# Side-chain swaps in an antibody Fv against a Gordonibacter phage-related protein

The modelled antibody covered a largely helical surface of a phage-related protein from Gordonibacter, comprising an acid-rich C-terminal helix, the tail beyond it and residues near the N-terminus.

Target sequence: MSDQYRWELREVLGCPFLRVLAPKGAEKTFLDKFAEKRQNREAAVYVAKTLQQVVRDGIARSLTVGRIKRLKGNIVEVKAQGTVIRCLAYCSTGGLMLVLLSVERTHQGSGNMHPLIEEAERKAAIVEALIDEGKEG

Starting Fv: VH: QVQLVQSGAEVKKPGASVKVSCKASGYTSDIPGIHWVRQAPGQGLEWMGRIMKHPDLDKYAPRLQDRVTMTRDTSTSTVYMELSSLRSEDTAVYYCARNYVIRGYLSAVWGQGTTVTVSS VL: DVVMTQSPLSLPVTLGQPASISCKSSQSLLDSNGNTYLNWFQQRPGQSPRRLIYKVSNRDSGVPDRFSGSGSGTDFTLKISRVEAEDVGVYYCMQSLDYLRTFGQGTRLEIK

Backbone model:
């Protein structure tokens, strides 16, 4: 995880401020893998709709209307409406870039976000190093 | 506007250590990454290392890694570069710099430089 | 280490005329993501370095459009379309493909 050269940022929806963290050279991102599973098809539609709304409105308005929710430091949750989905992202200081870090379905109203936030923090450190090197995709 | 402000000039004897500070003004939260670059008189630029928010991502130039230590104080938005076992060839201007912020929305920012003179 | 070699090392230019600086790297600076990590810096007399160009051809904020970068792989060029008095200084290329940044030797630009 700490080896930043195993990772890259990829553009999402042709959007200048939206990226996804992916293993370097991987054919599919975690978003692609999520959407391919049959049990996730409806959830994936809501995630895609929510991301399209973020692209249209920008990060600042998406935070204001609650489409994106701050969790801890630079870690935010992208709220997919109508499903029980945890989509975590890194929001740069100043709100200039949003980098998707993970997506998963919660089974039964999971209340404990700590493990997800801790993993997101490890991924966010990689994102910050990639940005520092100008490798923001 | 973000600025990087460095500590003042230093005169040291061989074998001593020097610690140069770099404070980010106008930036009120995390300093994502700070690079150190030095320039001996009449010479080019030499990259020394990078300190990141997460220590596992700190990097040091292999030639210097045994003598250089970089630390941070987040409460004052200040990073430090310490170079030990000084030699005359360490005489240089030492710069701190922030390389990228986001896709060219903010330019790279350099400190004003700190002259370190190592003489007997 | 990636060695960066600049030419010329000294470049006298008449005001208003173009200037061109070459930089060659000992290995390709092209990453698997399709980007090439070659940067240009300017250091005016008595001042800190300033980034002019990143990723070969992108001008940093506030850099005049008379500065342009080009090149690929291992061969790169910085051009100034019309040199002004304020352009006097030393120009460095730098690779940022990996963590160990390396700079060219510098090209000193002077007005004839």

Every structure and binding outcome here came from computation, not experiment. The prefixes H: and L: mark the binder's heavy and light chains, target residues have no prefix, and numbering is sequential along each chain. Each candidate was built from and compared with the baseline, the best design at that point.

## 1. H:Y100W

H:Y100 in CDR-H3 grazed I131 and D132. Swapping it for tryptophan decreased predicted affinity. The new ring only brushed M1, and H:R50 lost its hydrogen bond to Q4 as the Fv moved, perhaps to accommodate the bulk.

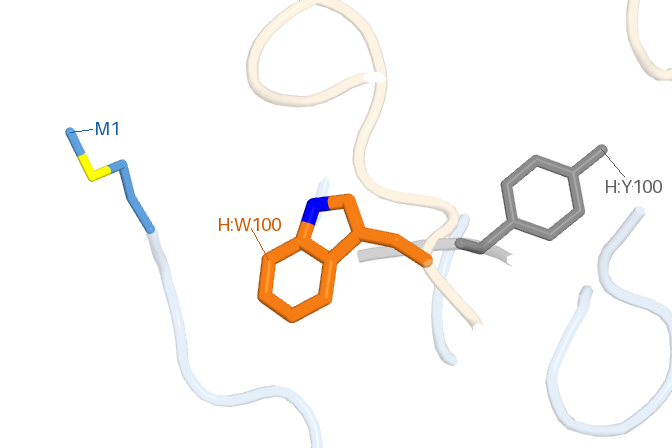
H:Y100W beside M1, with the old side chain gray, the new one orange and the target blue. In every panel, a dashed line is a polar contact in that particular model; the description keeps to bonds found in a majority of the models.

## 2. H:Y100F/L:R101Y

H:Y100 lay lightly against I131 and D132, and L:R101 in CDR-L3 against D132 and E133. The ranking was essentially unchanged, and the baseline stayed. Phenylalanine made no persistent contact, while tyrosine kept arginine's marginal ones, suggesting little was at stake in this pose.

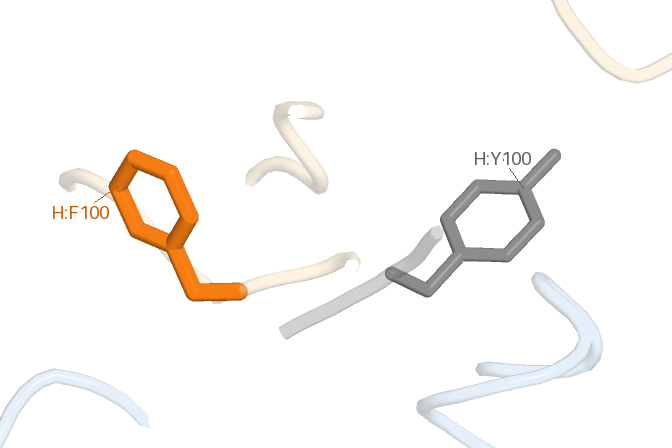
H:Y100F, with no target residue near enough to draw.

## 3. H:G33I/H:H54Y

H:G33 in CDR-H1 skimmed D132, and H:H54 in CDR-H2 rested on A125. The candidate ranked higher and became the baseline. Isoleucine lay against E128 and D132, and tyrosine spanned E121, R122 and A125. Both plausibly covered more of the helix, whose charged side chains also offer nonpolar stems, though this pairing could not separate their contributions.

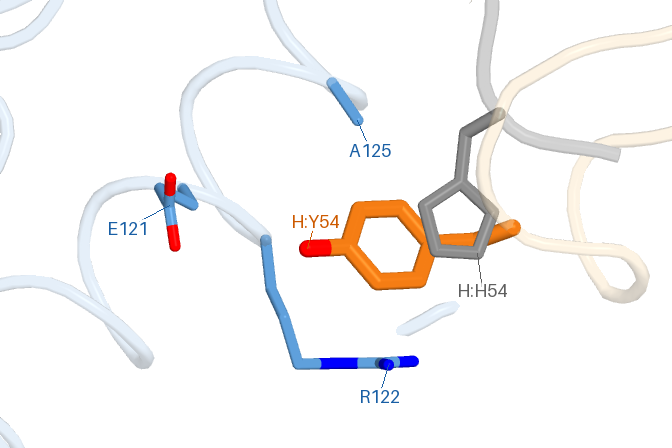
H:H54Y with E121, R122 and A125.

## 4. H:M52L

H:M52 in CDR-H2 covered A125 and A129. Predicted affinity decreased with leucine, which retained only A125. Unbranched, flexible methionine probably fitted the shallow alanine patch better.

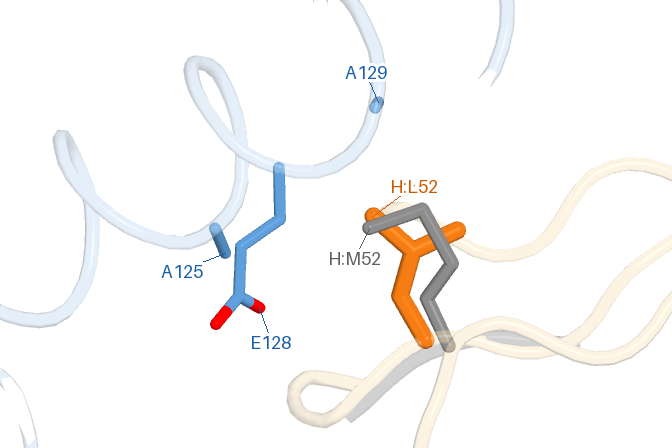
H:M52L with A125, E128 and A129.

## 5. H:Y54H

This swap restored histidine where H:Y54 contacted E121, R122 and A125, leaving H:I33 in place. The reversion ranked lower. Histidine kept R122 and A125 but missed E121, suggesting that tyrosine's longer reach mattered in its own right.

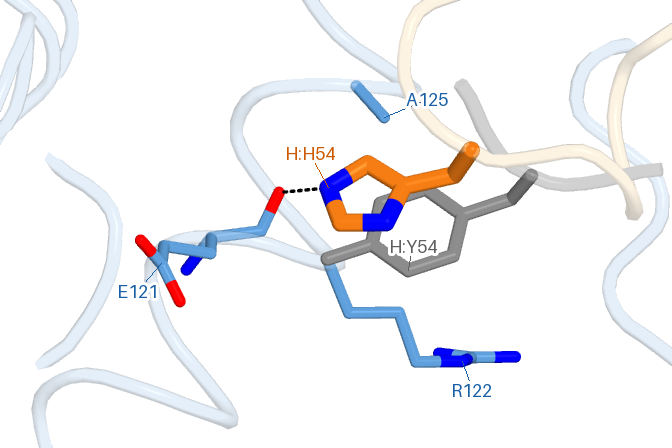
H:Y54H with E121, R122 and A125.

## 6. H:M52F

Phenylalanine replaced the methionine lying over A125 and A129. Predicted affinity decreased sharply. The complex could not be modelled reliably, so a poor fit of the rigid ring against the helix remained conjecture.

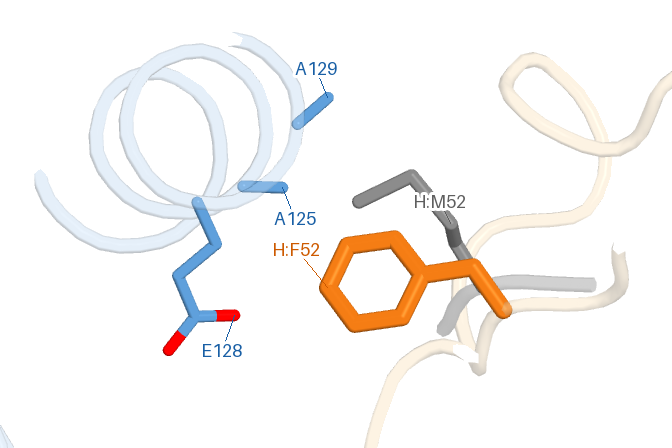
H:M52F with A125, E128 and A129.

## 7. H:R50K/L:Y99W

H:R50 in CDR-H2 hydrogen-bonded to Q4 and formed a salt bridge with E133, while L:Y99 in CDR-L3 held Y5 through packing and a backbone hydrogen bond. The pair ranked far lower. In an altered pose, lysine kept E133 but traded Q4 for Y5, and tryptophan met Y5 without the backbone bond. Either swap may have disturbed the anchoring of the target's N-terminus.

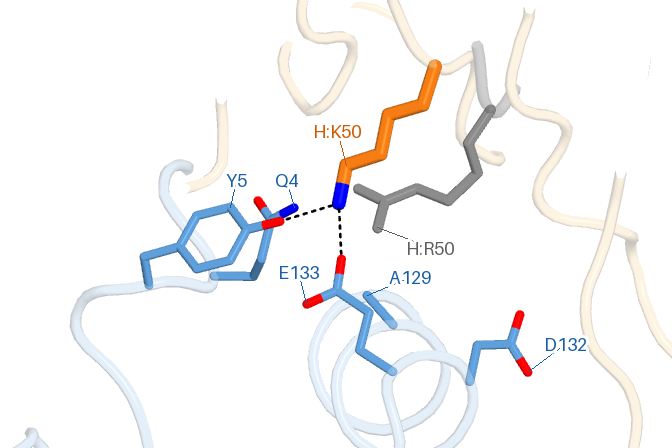
H:R50K with Q4, Y5, A129, D132 and E133.

## 8. H:L57I/L:Y99F

H:L57 in CDR-H2 sat against A125 and I126, and L:Y99 engaged Y5. A large decrease in predicted affinity followed these conservative swaps. No dependable pose emerged to show whether the altered branching or the missing hydroxyl was responsible.

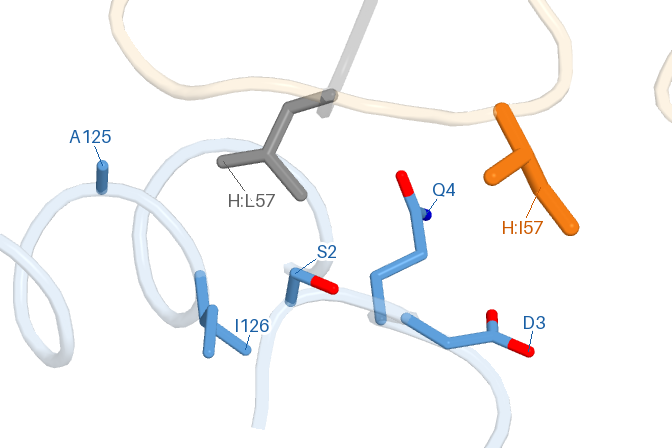
H:L57I overlaid on the earlier pose, with S2, D3, Q4, A125 and I126.

## 9. H:S107T/L:N33K

H:S107 in CDR-H3 had no lasting target contact, and L:N33 in CDR-L1 just reached K135. Predicted affinity increased, and both swaps were carried forward. Lysine formed a salt bridge with E8, while threonine stayed unengaged. The charge pair was the likelier cause, although neither swap was tested alone.

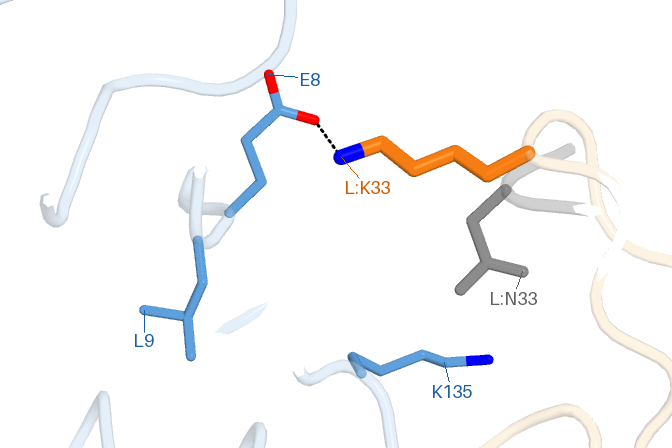
L:N33K with E8, L9 and K135.

## 10. L:R101E

In this baseline, L:R101 made a salt bridge with D132 and a hydrogen bond to its backbone. The charge reversal ranked far lower. Glutamate found no stable partner and the Fv moved, consistent with repulsion from the acidic end of the helix.

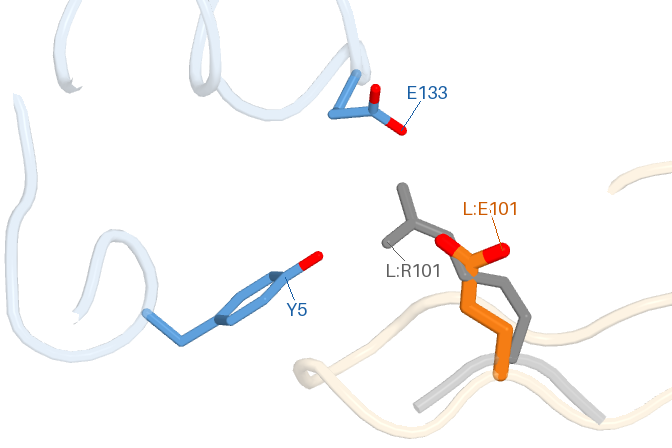
L:R101E with Y5 and E133.

## 11. H:Y54H

Histidine was tried again on the updated baseline, where H:Y54 still spanned E121, R122 and A125. Predicted affinity decreased. The smaller ring retained only A125, again pointing to lost helix coverage.

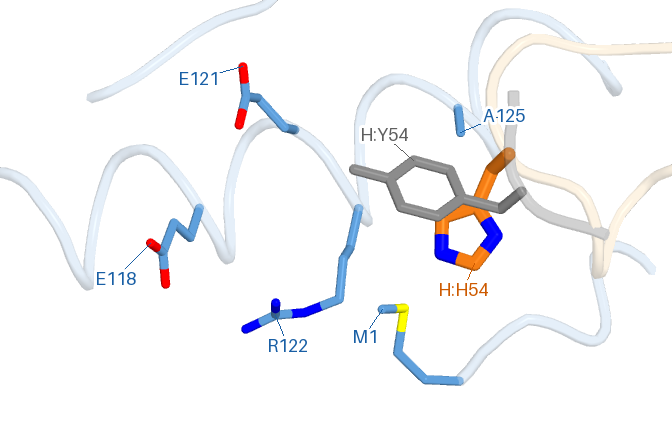
H:Y54H with M1, E118, E121, R122 and A125.

## 12. H:Y54T

Threonine replaced the same tyrosine over E121, R122 and A125. This candidate ranked much lower. Threonine scarcely reached A125, the pose changed, and H:R50 lost its salt bridge with D132. A short, branched side chain apparently could not replace the ring's broad face.

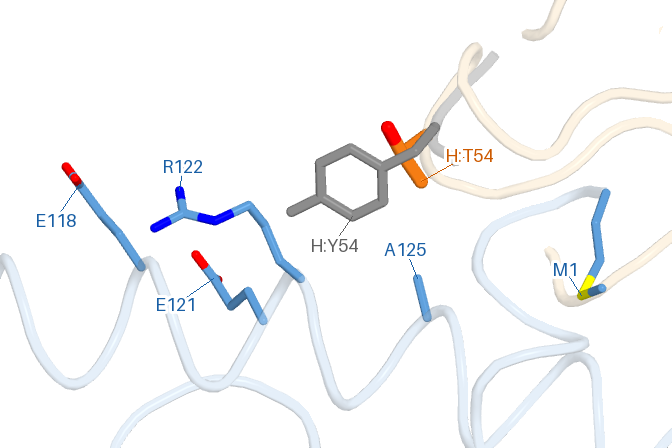
H:Y54T with M1, E118, E121, R122 and A125.

## 13. H:R103Y/L:Y99I

H:R103 in CDR-H3 hydrogen-bonded to the P16 backbone and, through its own backbone, to E136; L:Y99 now only skimmed Y5 and E133. Together the swaps decreased predicted affinity. Tyrosine brushed target L96, and isoleucine settled against Y5. The lost hydrogen bonds were an uncertain explanation, since both positions had changed.

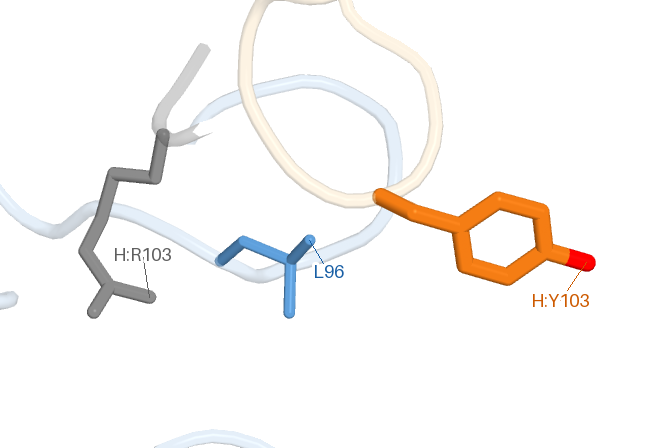
H:R103Y with target L96.

## 14. H:R103G/L:S32K

H:R103 bonded to P16 and E136, whereas L:S32 in CDR-L1 lacked a consistent partner. Predicted affinity held roughly level, and neither swap was kept. Glycine grazed target T93 and L96, and lysine stayed free. The arginine's bonds thus seemed dispensable, so the preceding decrease more likely arose from the incoming tyrosine or from L:Y99I.

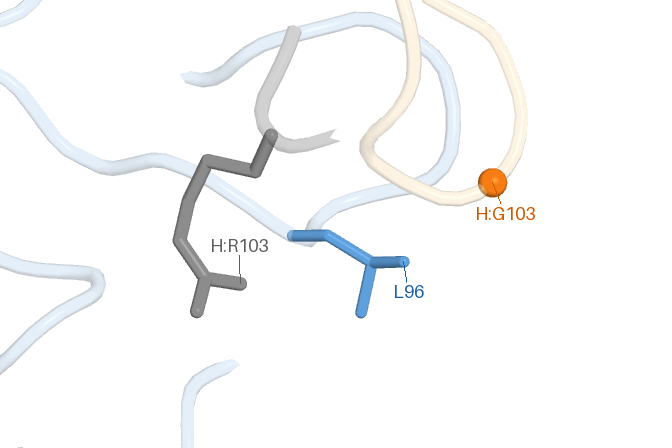
H:R103G with target L96.

## 15. H:L57Y/L:S96R

H:L57 contacted A125 and I126, and L:S96 in CDR-L3 lightly touched E133. The candidate ranked far lower. Tyrosine added Q4 packing and a hydrogen bond to D3, while arginine lay against E133 and bonded to the I131 and D132 backbones. These gains may have been outweighed as L:Y37 and L:K55 lost tail contacts and L:D98 approached the like-charged E133.

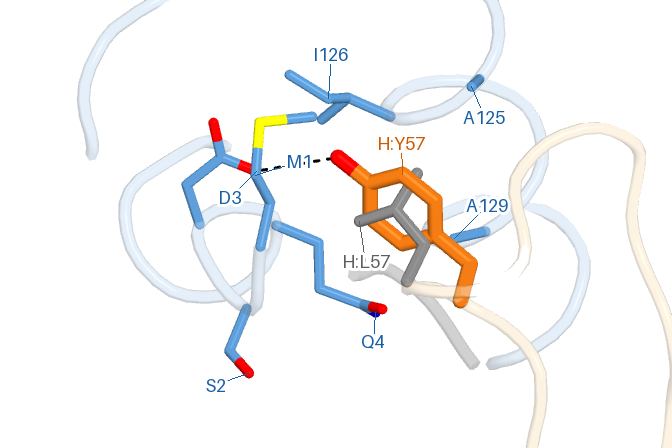
H:L57Y with M1, S2, D3, Q4, A125, I126 and A129.

## 16. H:Y54I/L:K33H

H:Y54 covered E121, R122 and A125, and L:K33 paired with E8. Predicted affinity decreased steeply. Isoleucine missed E121, and histidine made a hydrogen bond to E8 in place of the salt bridge. Either loss could have contributed.

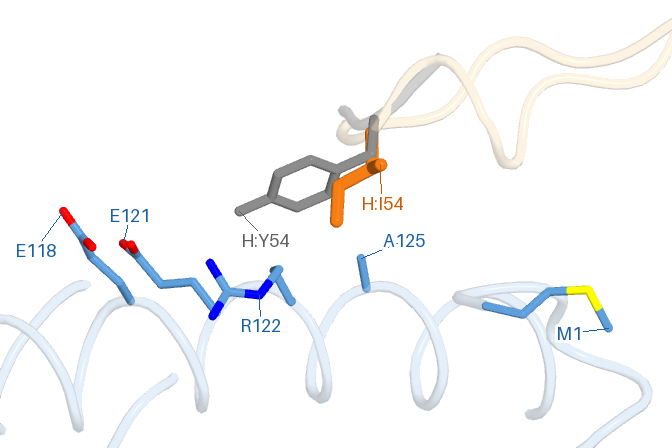
H:Y54I with M1, E118, E121, R122 and A125.

## 17. L:S96K

Lysine replaced the serine at the edge of E133. The candidate ranked higher and became the baseline. Lysine hydrogen-bonded to the D132 backbone, and the Fv resettled, bringing H:R50 against A129 and E133 but breaking the salt bridge between L:K33 and E8. A positive group probably suited the exposed carbonyls at the helix's C-terminal end. Arginine had reached there too, but only alongside H:L57Y, so its own effect remained unknown.

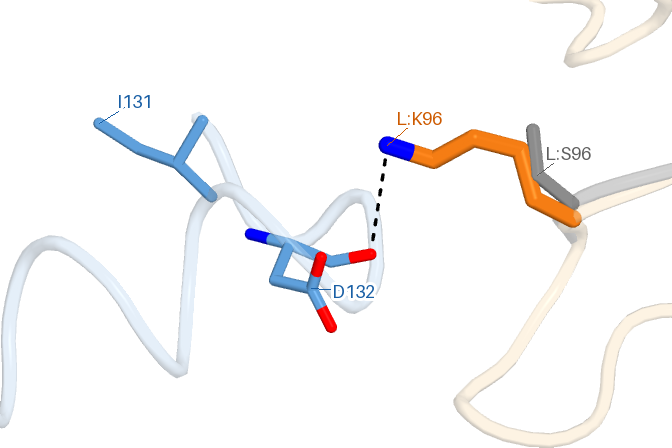
L:S96K with I131 and D132.

## The final design and what the target favored

Candidate 17 was the best overall and ranked far higher than the start, with a confidently predicted interface. It carried H:G33I/H:H54Y/H:S107T/L:N33K/L:S96K.

Final Fv: VH: QVQLVQSGAEVKKPGASVKVSCKASGYTSDIPIIHWVRQAPGQGLEWMGRIMKYPDLDKYAPRLQDRVTMTRDTSTSTVYMELSSLRSEDTAVYYCARNYVIRGYLTAVWGQGTTVTVSS VL: DVVMTQSPLSLPVTLGQPASISCKSSQSLLDSKGNTYLNWFQQRPGQSPRRLIYKVSNRDSGVPDRFSGSGSGTDFTLKISRVEAEDVGVYYCMQKLDYLRTFGQGTRLEIK

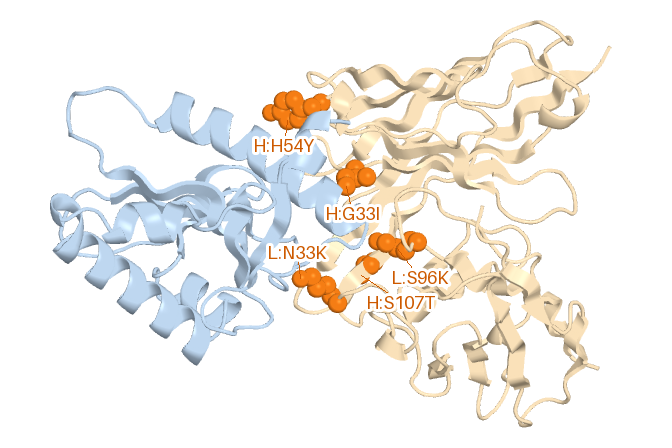
The final complex, with the target pale blue, the binder pale orange and the changed side chains as orange spheres.

The predictions favored close packing along the C-terminal helix and positive charge at its acidic end. The packing came from a broad tyrosine at H:54 over R122 and A125 and a flexible methionine at H:52 over A125 and A129, both supported by single swaps. H:I33 and H:L57 extended that surface, though neither was varied alone. H:R50, L:K96 and L:R101 supplied the charge around D132 and E133, while H:H35 hydrogen-bonded to D132 and L:K33, L:Y37 and L:K55 held the tail.

The models disfavored smaller residues at H:54, leucine or phenylalanine at H:52, tryptophan at H:100 and an acid at L:101. Paired swaps involving H:R50, H:L57 or L:Y99 also ranked lower. Extra local contacts did not guarantee higher predicted affinity, so each swap was best judged by its effect on the whole interface.